# A nanobody against an integrase DNA-binding domain-containing protein

The target was an integrase DNA-binding domain-containing protein from Pseudomonadota.

Target sequence: MPLSDIACKRAKPKDKPYRLSDGDGLYLRVQTNGSKLWQLRYLYLDKENILSFGQYPLVSLLGARGKRDEAKKLLIAGIDPAARRKQEKITAITEARGACAA

Starting nanobody, numbered sequentially along the chain: QVQLVESGGGLVQSGDSLRLSCTASGRSIRLLTLGWYRQAPGKRRELVADITHRDSTDYADSVKGRFTISRDNTKDTVYLQMNSLKPEDTAVYYCNAQNLALLREYWGKGTQVTVSS

Predicted starting complex, target first:
């Protein structure tokens, strides 16, 4: 059953961290201190991985779903979403430094 | 497409044991993460247990030590052994399968478990 924004907002901390599923690998992890972290659980080349998408509510439910859907497209194409995100960060840093140096 | 059919639910007394089975068709479960969820009336569906394709398991705190998830890839079946059942375990139990390589998820229609005091 997919999450609602109300379910995300009303999720309360427990004695141990727990997760709430939105489906298709997307989870909201509720920490003992009450912070709520978006995580994608996925498999790449037979290895289980977790990719973080940031904290609720700064990253909305709709925003997290968008990130999950982008990762799904990459996985279908045989691309590791974690590796793509790392490369995108490197490219962004390089372009920012190049703009300043020009 | 994967189809999941649960069985083994029923009415039992507090302290009893029950074994749920879920059989998949359409593809092998070998590379899937499999799980059991439950939903009591008026409550959200919650994870009970899951098991990865490499047999790593995770359990809800409320069932640790009482429930055991297992899989038999040759029969395309996932099991939930439920021991020391309590009235609080009363719920519809749903089988779940996840293809984490493609981010696809499949659900069974559920089986009722009722635990009387």
């Amino acid at each position: 059953m997919p999450l609602s924004d109300i379910a995300c907002k009303r999720a309360k901390p427990k004695d141990k961290p727990y997760r709430l599923s939105d489906g298709d690998g997307l989870y909201l992890r509720v920490q003992t201190n009450g912070s709520k972290l978006w995580q994608l659980r996925y498999l790449y080349l037979d290895k289980e991985n977790i990719l973080s998408f940031g904290q609720y509510p700064l990253v909305s439910l709709l925003g997290a779903r968008g990130k999950r859907d982008e990762a799904k497209k990459l996985l279908i194409a045989g691309i590791d979403p974690a590796a793509r995100r790392k490369q995108e960060k490197i490219t962004a840093i390089t372009e920012a430094r190049g703009a300043c140096a020009a | 497409q994967v189809q999941l059919v649960e069985s083994g639910g029923g009415l039992v007394q507090s302290g009893d044991s029950l074994r749920l089975s879920c059989t998949a068709s359409g593809r092998s479960i070998r590379l899937l993460t499999l799980g059991w969820y439950r939903q009591a009336p008026g409550k959200r569906r919650e994870l009970v247990a899951d098991i990865t394709h490499r047999d790593s398991t995770d359990y809800a705190d409320s069932v640790k030590g009482r429930f055991t998830i297992s899989r038999d890839n040759t029969k395309d079946t996932v099991y939930l052994q439920m021991n020391s059942l309590k009235p609080e375990d009363t719920a519809v139990y749903y089988c779940n399968a996840q293809n984490l390589a493609l981010l696809r998820e499949y659900w069974g229609k559920g089986t009722q478990v009722t635990v009387s005091s």

All structures were computed, and the effects on binding were estimated from those models without any experimental test.

## The CDR3 loop and the CDR2 salt bridges

The first mutant, A101I, ranked far lower than the starting design, which served as the parent. Ala101, in the binder's CDR3, had rested against Leu43 on a target strand. The isoleucine mutant could not be placed reliably, perhaps because a bulky side chain branching next to the backbone fitted poorly there.

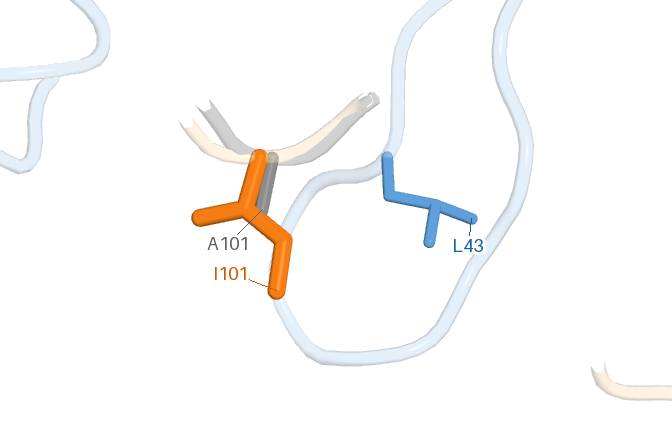
A101I beside target Leu43, with the old side chain in gray, the new one in orange and the target in blue. These views use one predicted model apiece and draw its polar contacts as dashes; some don't hold up in repeat predictions, and the text doesn't count them.

E105I, also in CDR3, was predicted to be strongly deleterious. Despite their like charges, the binder's Glu105 had hydrogen-bonded to target Asp24, both through its own backbone and from its side chain to the Asp24 backbone. Isoleucine's side chain cannot form hydrogen bonds, which may explain why no dependable complex emerged.

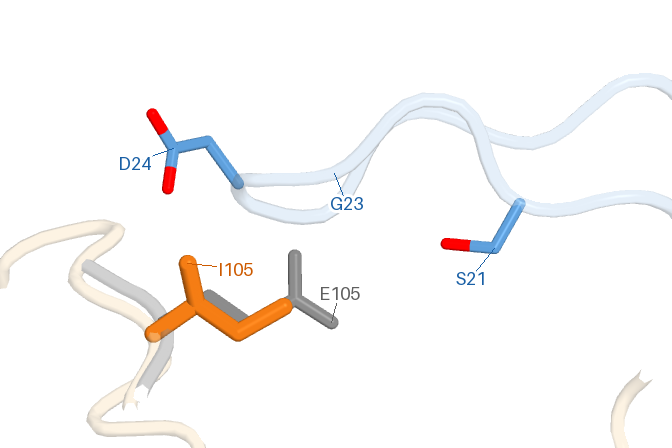
E105I near target Ser21, Gly23 and Asp24.

The calculation heavily disfavored L100I. The binder's Leu100 had lain along the target strand at Arg41, Tyr42 and Leu43, with a main-chain hydrogen bond to Leu43. The mutant's binding mode was uncertain, but moving the branch point toward the backbone plausibly disturbed this close pairing.

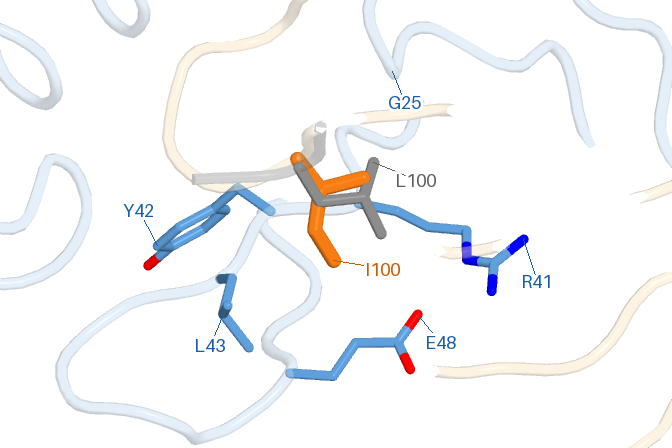
L100I with target Arg41, Tyr42 and Leu43.

In CDR2, D50H was expected to hurt binding severely. The binder's Asp50 had formed salt bridges with target Arg19 and Arg41. A mostly uncharged histidine would be a poor partner for these arginines, and the model found no convincing arrangement for it.

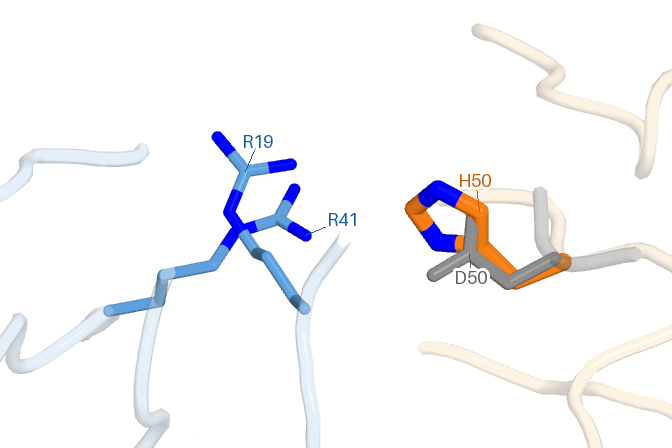
D50H with target Arg19 and Arg41.

## CDR3 and the target's helical face

L103G ranked far below the parent. The binder's Leu103 had nestled among target Asp24, the strand residues Leu40 and Tyr42, and the helix residues Lys72 and Leu75, its backbone hydrogen-bonded to Lys72. Glycine left the complex unresolved, probably because it removed the side chain that filled this site.

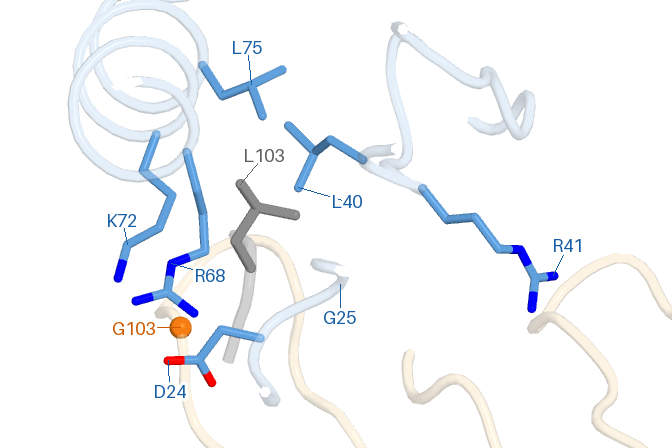
L103G amid target Asp24, Leu40, Lys72 and Leu75.

The neighboring replacement L102I was predicted to be beneficial. The binder's Leu102 had only grazed target Lys72 and Ile76, whereas Ile102 packed against Ile76. The different branching apparently gave a better hydrophobic fit, and this mutant became the parent.

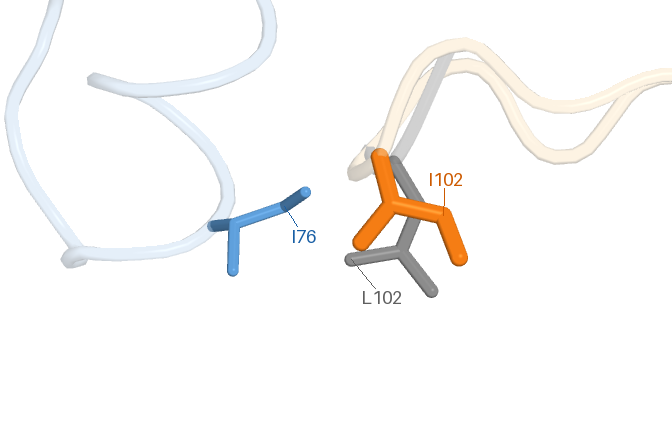
L102I beside target Ile76.

Together, L100V and L103H were strongly disfavored, and no trustworthy orientation was found. Valine shortened the side chain that had covered the target's Arg41 to Leu43 stretch, while histidine brought a polar ring to the site by target Leu40, Ala71 and Leu75. Either could have been responsible.

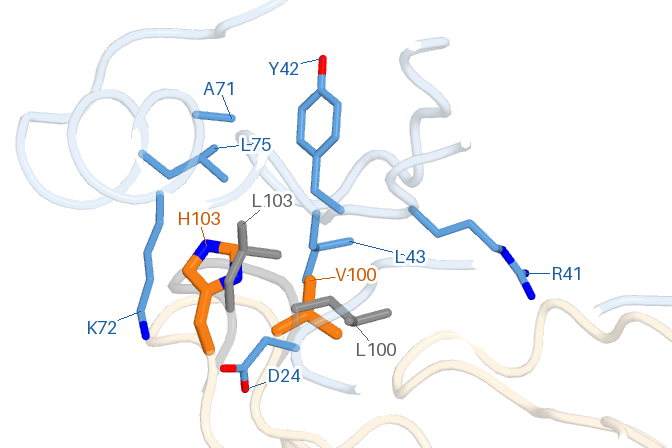
L100V and L103H with target Tyr42, Leu43, Lys72 and Leu75.

L103D was predicted to be highly deleterious. Its contacts could not be established, but aspartate in leucine's place would have buried a charge among target Leu40, Tyr42 and Leu75, close to the similarly charged Asp24.

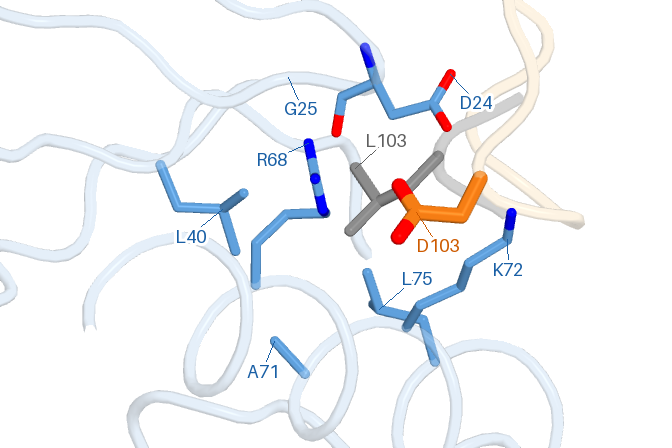
L103D laid onto the parent's pose, with target Asp24, Leu40, Lys72 and Leu75.

With the opposite charge, L103R ranked far lower than the parent and gave no reliable complex. Arginine was probably too long and polar for leucine's site, which target Lys72 bordered. The two charged mutants suggested a need for nonpolar bulk there.

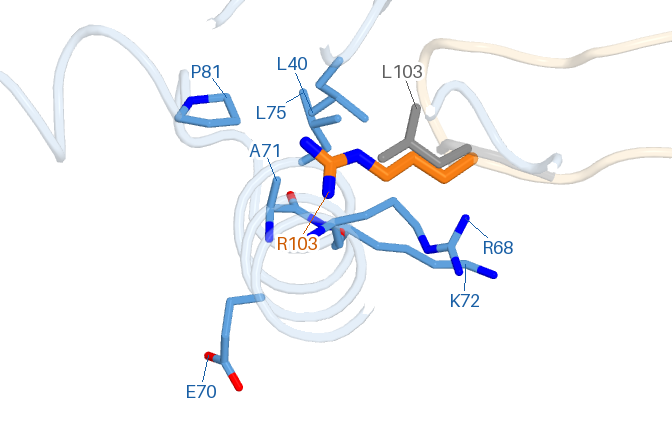
L103R laid onto the parent's pose, with target Leu40, Arg68, Lys72 and Leu75.

## CDR3 near target Asp24 and Ile76

E105Y was expected to hurt considerably. In the parent, Glu105 lay against target Gly23 while hydrogen-bonding to Asp24. The tyrosine mutant had no well-defined placement, and its large ring may have been unable to match a carboxylate's fit against this loop.

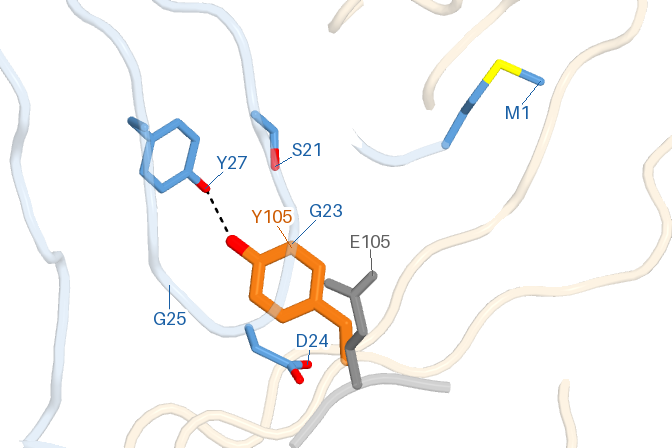
E105Y near target Gly23, Asp24, Gly25 and Tyr27.

The calculation strongly disfavored I102N. Where the binder's Ile102 had packed against target Ile76, Asn102 merely brushed Lys72 and Ile76. A contact between framework Arg45 and target Met1 also disappeared. The result supported the idea that position 102 contributed through nonpolar contact.

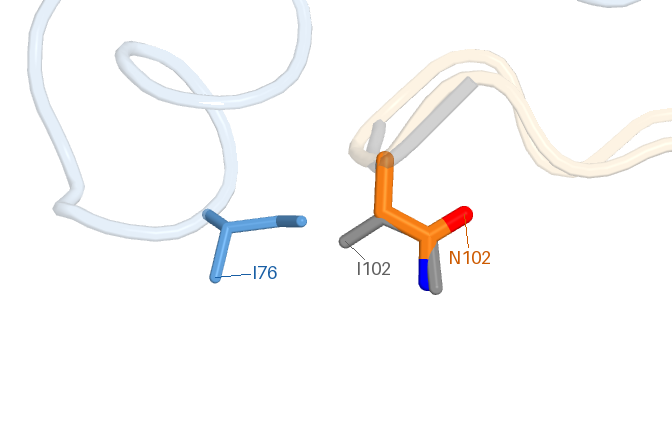
I102N beside target Ile76.

The CDR3 pair Q98D and R104K ranked far lower. In the parent, Gln98 only skimmed target Gly25 and Tyr27, and Arg104 lay at the fringe of target Asp24 and Lys72. Such light contacts did not explain why the mutant lacked a credible binding mode, and neither replacement was tested alone.

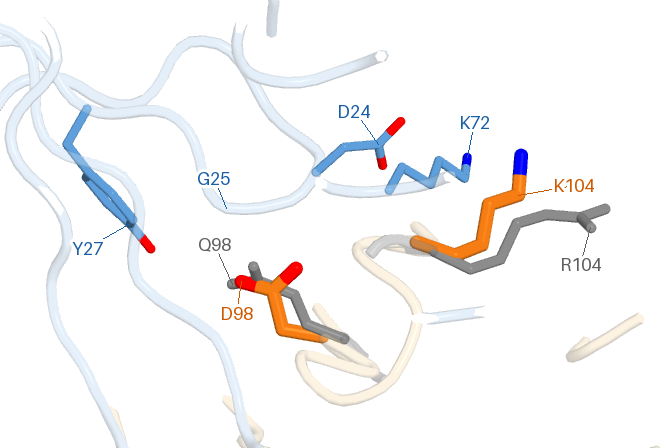
Q98D and R104K with target Asp24, Gly25, Tyr27 and Lys72.

E105D was favored by the calculation and joined L102I in the parent. The binder's Asp105 kept glutamate's packing against target Gly23, its hydrogen bonds with Asp24 and its proximity to that residue's negative charge. The contacts therefore did not explain the gain, although a shorter side chain might give up less flexibility in making the same bonds.

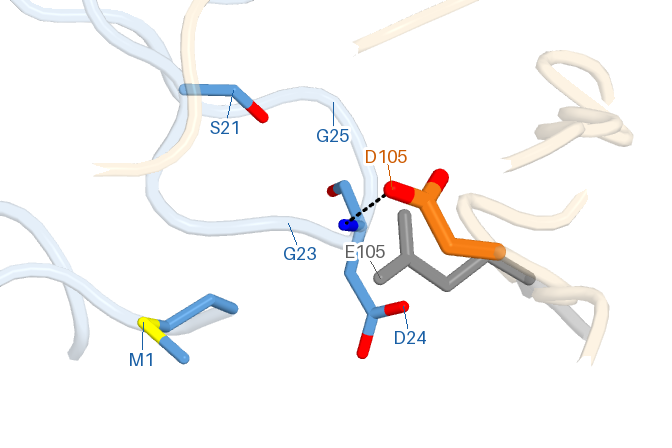
E105D near target Ser21, Gly23, Asp24 and Gly25.

## Around target Leu43 and Asp46

Combining L100W with L103M was predicted to be severely deleterious. The parent's leucines had covered the target strand from Leu40 to Leu43 and reached Arg68, Lys72 and Leu75 on the helix. Both replacements were hydrophobic, yet the complex became uncertain, suggesting that shape mattered at one or both positions.

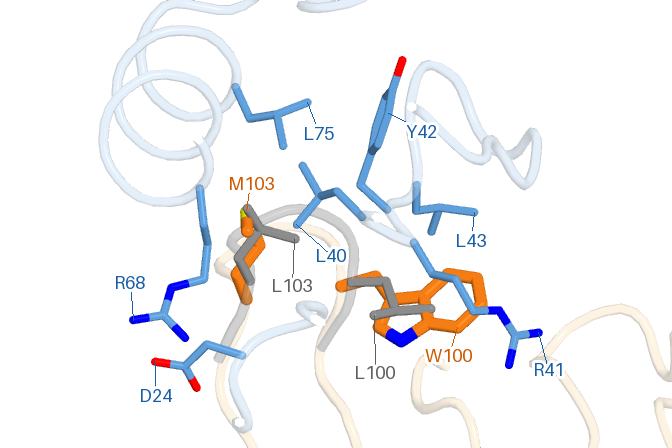
L100W and L103M with target Leu40, Tyr42, Leu43 and Leu75.

A mutant carrying H53Y in CDR2 and A101F in CDR3 ranked far below the parent. Tyr53 kept histidine's hydrogen bond to the backbone of target Asp46 and added packing against Leu43. Phe101 also leaned on target Leu43, which Ala101 scarcely reached in this parent. These contacts did not account for the drop, a reminder that more contact need not improve a prediction.

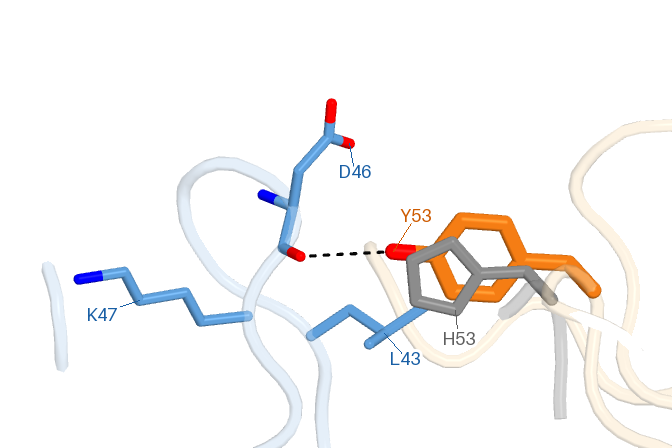
H53Y with target Leu43, Asp46 and Lys47.

L31P in CDR1, paired with L103N, was expected to hurt greatly. The binder's Leu31 had made only glancing contact with target Leu43 and Asp46, whereas Leu103 was lodged between strand and helix. The mutant could not be positioned with confidence. A polar residue at 103 was a likely cause, though proline might also have distorted CDR1.

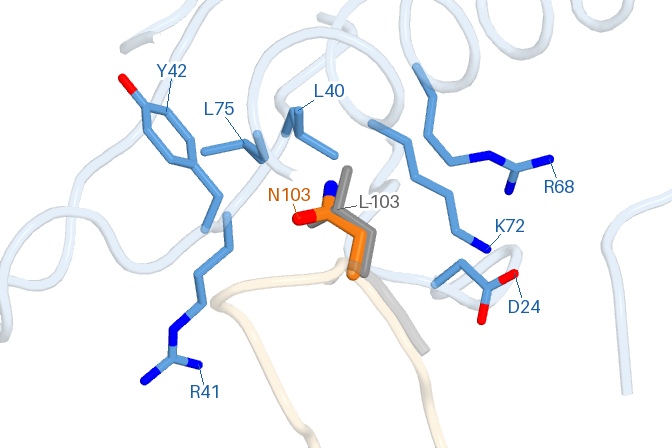
L103N amid target Leu40, Tyr42, Arg68, Lys72 and Leu75.

L100I, now made in the parent carrying Ile102 and Asp105, was again heavily disfavored. Leu100 had retained its packing and its backbone bond to target Leu43, and isoleucine once more left the binding mode unsettled. The nearby changes had evidently not relaxed the preference for leucine.

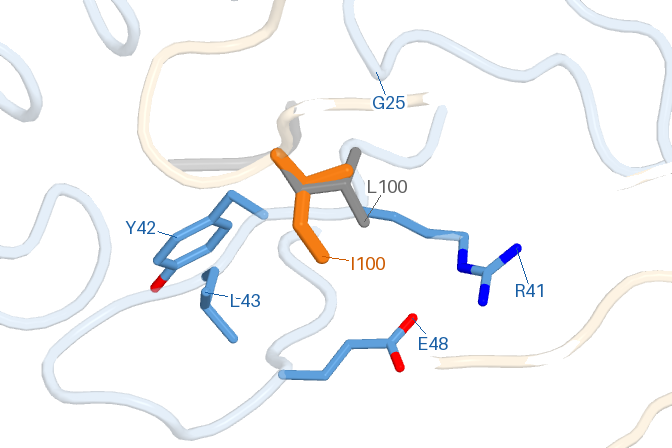
L100I alongside target Arg41, Tyr42, Leu43 and Glu48.

## CDR2 and the target's arginines

The CDR2 replacements D50E and R54I together ranked higher, and both were kept. Asp50 had bridged target Arg19 and Arg41, while Glu50 paired with Arg41 alone. Arg54 had hydrogen-bonded to the backbone of target Asp46, but Ile54 made no lasting contact. Elsewhere, the binder's Leu31 settled against Asp46, and framework Arg44 lost its contact with target Ala7. These shifts did not clearly explain the gain, which could not be credited to either replacement alone.

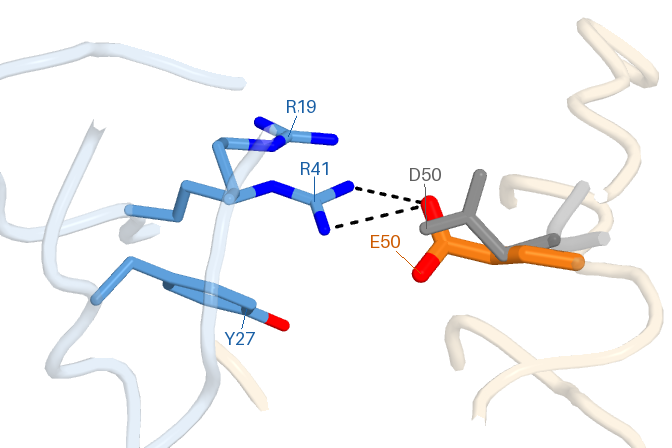
D50E with target Arg19, Tyr27 and Arg41.

## The interface as a whole

The best design carried D50E, R54I, L102I and E105D. It ranked far higher than the starting nanobody, and its interface was predicted with confidence.

Final sequence: QVQLVESGGGLVQSGDSLRLSCTASGRSIRLLTLGWYRQAPGKRRELVAEITHIDSTDYADSVKGRFTISRDNTKDTVYLQMNSLKPEDTAVYYCNAQNLAILRDYWGKGTQVTVSS

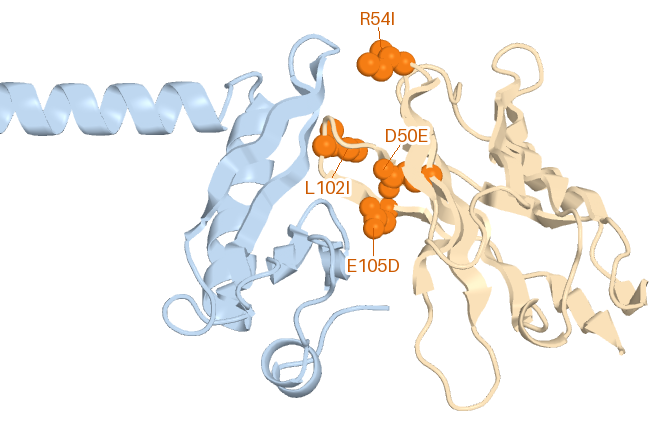
The final complex, with the target in pale blue, the binder in pale orange and the side chains that differ from the start as orange spheres.

The predictions favored an interface built around two CDR3 leucines. Leu100 ran along target Arg41, Tyr42 and Leu43 and paired with the Leu43 backbone, while Leu103 filled the site lined by target Leu40, Tyr42, Arg68, Lys72 and Leu75. Between them, isoleucine was preferred at 102, although its packing against target Ile76 was not a firm feature of the final model.

Around this core, the calculation favored acidic side chains at two binder positions: 105, preferably aspartate, against the target's Gly23 and Asp24 loop, and 50, opposite target Arg41. The binder's Leu31, His53 and Ala101 covered target Leu43 and Asp46, and its Gln98 hydrogen-bonded to target Tyr27. Arginine at binder position 54 appeared dispensable, at least alongside Glu50.

The predictions argued against isoleucine at 100 or 101, asparagine at 102, glycine or a charge at 103, bulky uncharged residues at 105, and histidine at 50. Aromatic replacements at 53 and 101 were disfavored as a pair. Shape appeared to matter alongside hydrophobicity, since the same change from leucine to isoleucine was expected to help at 102 and to hurt badly at 100.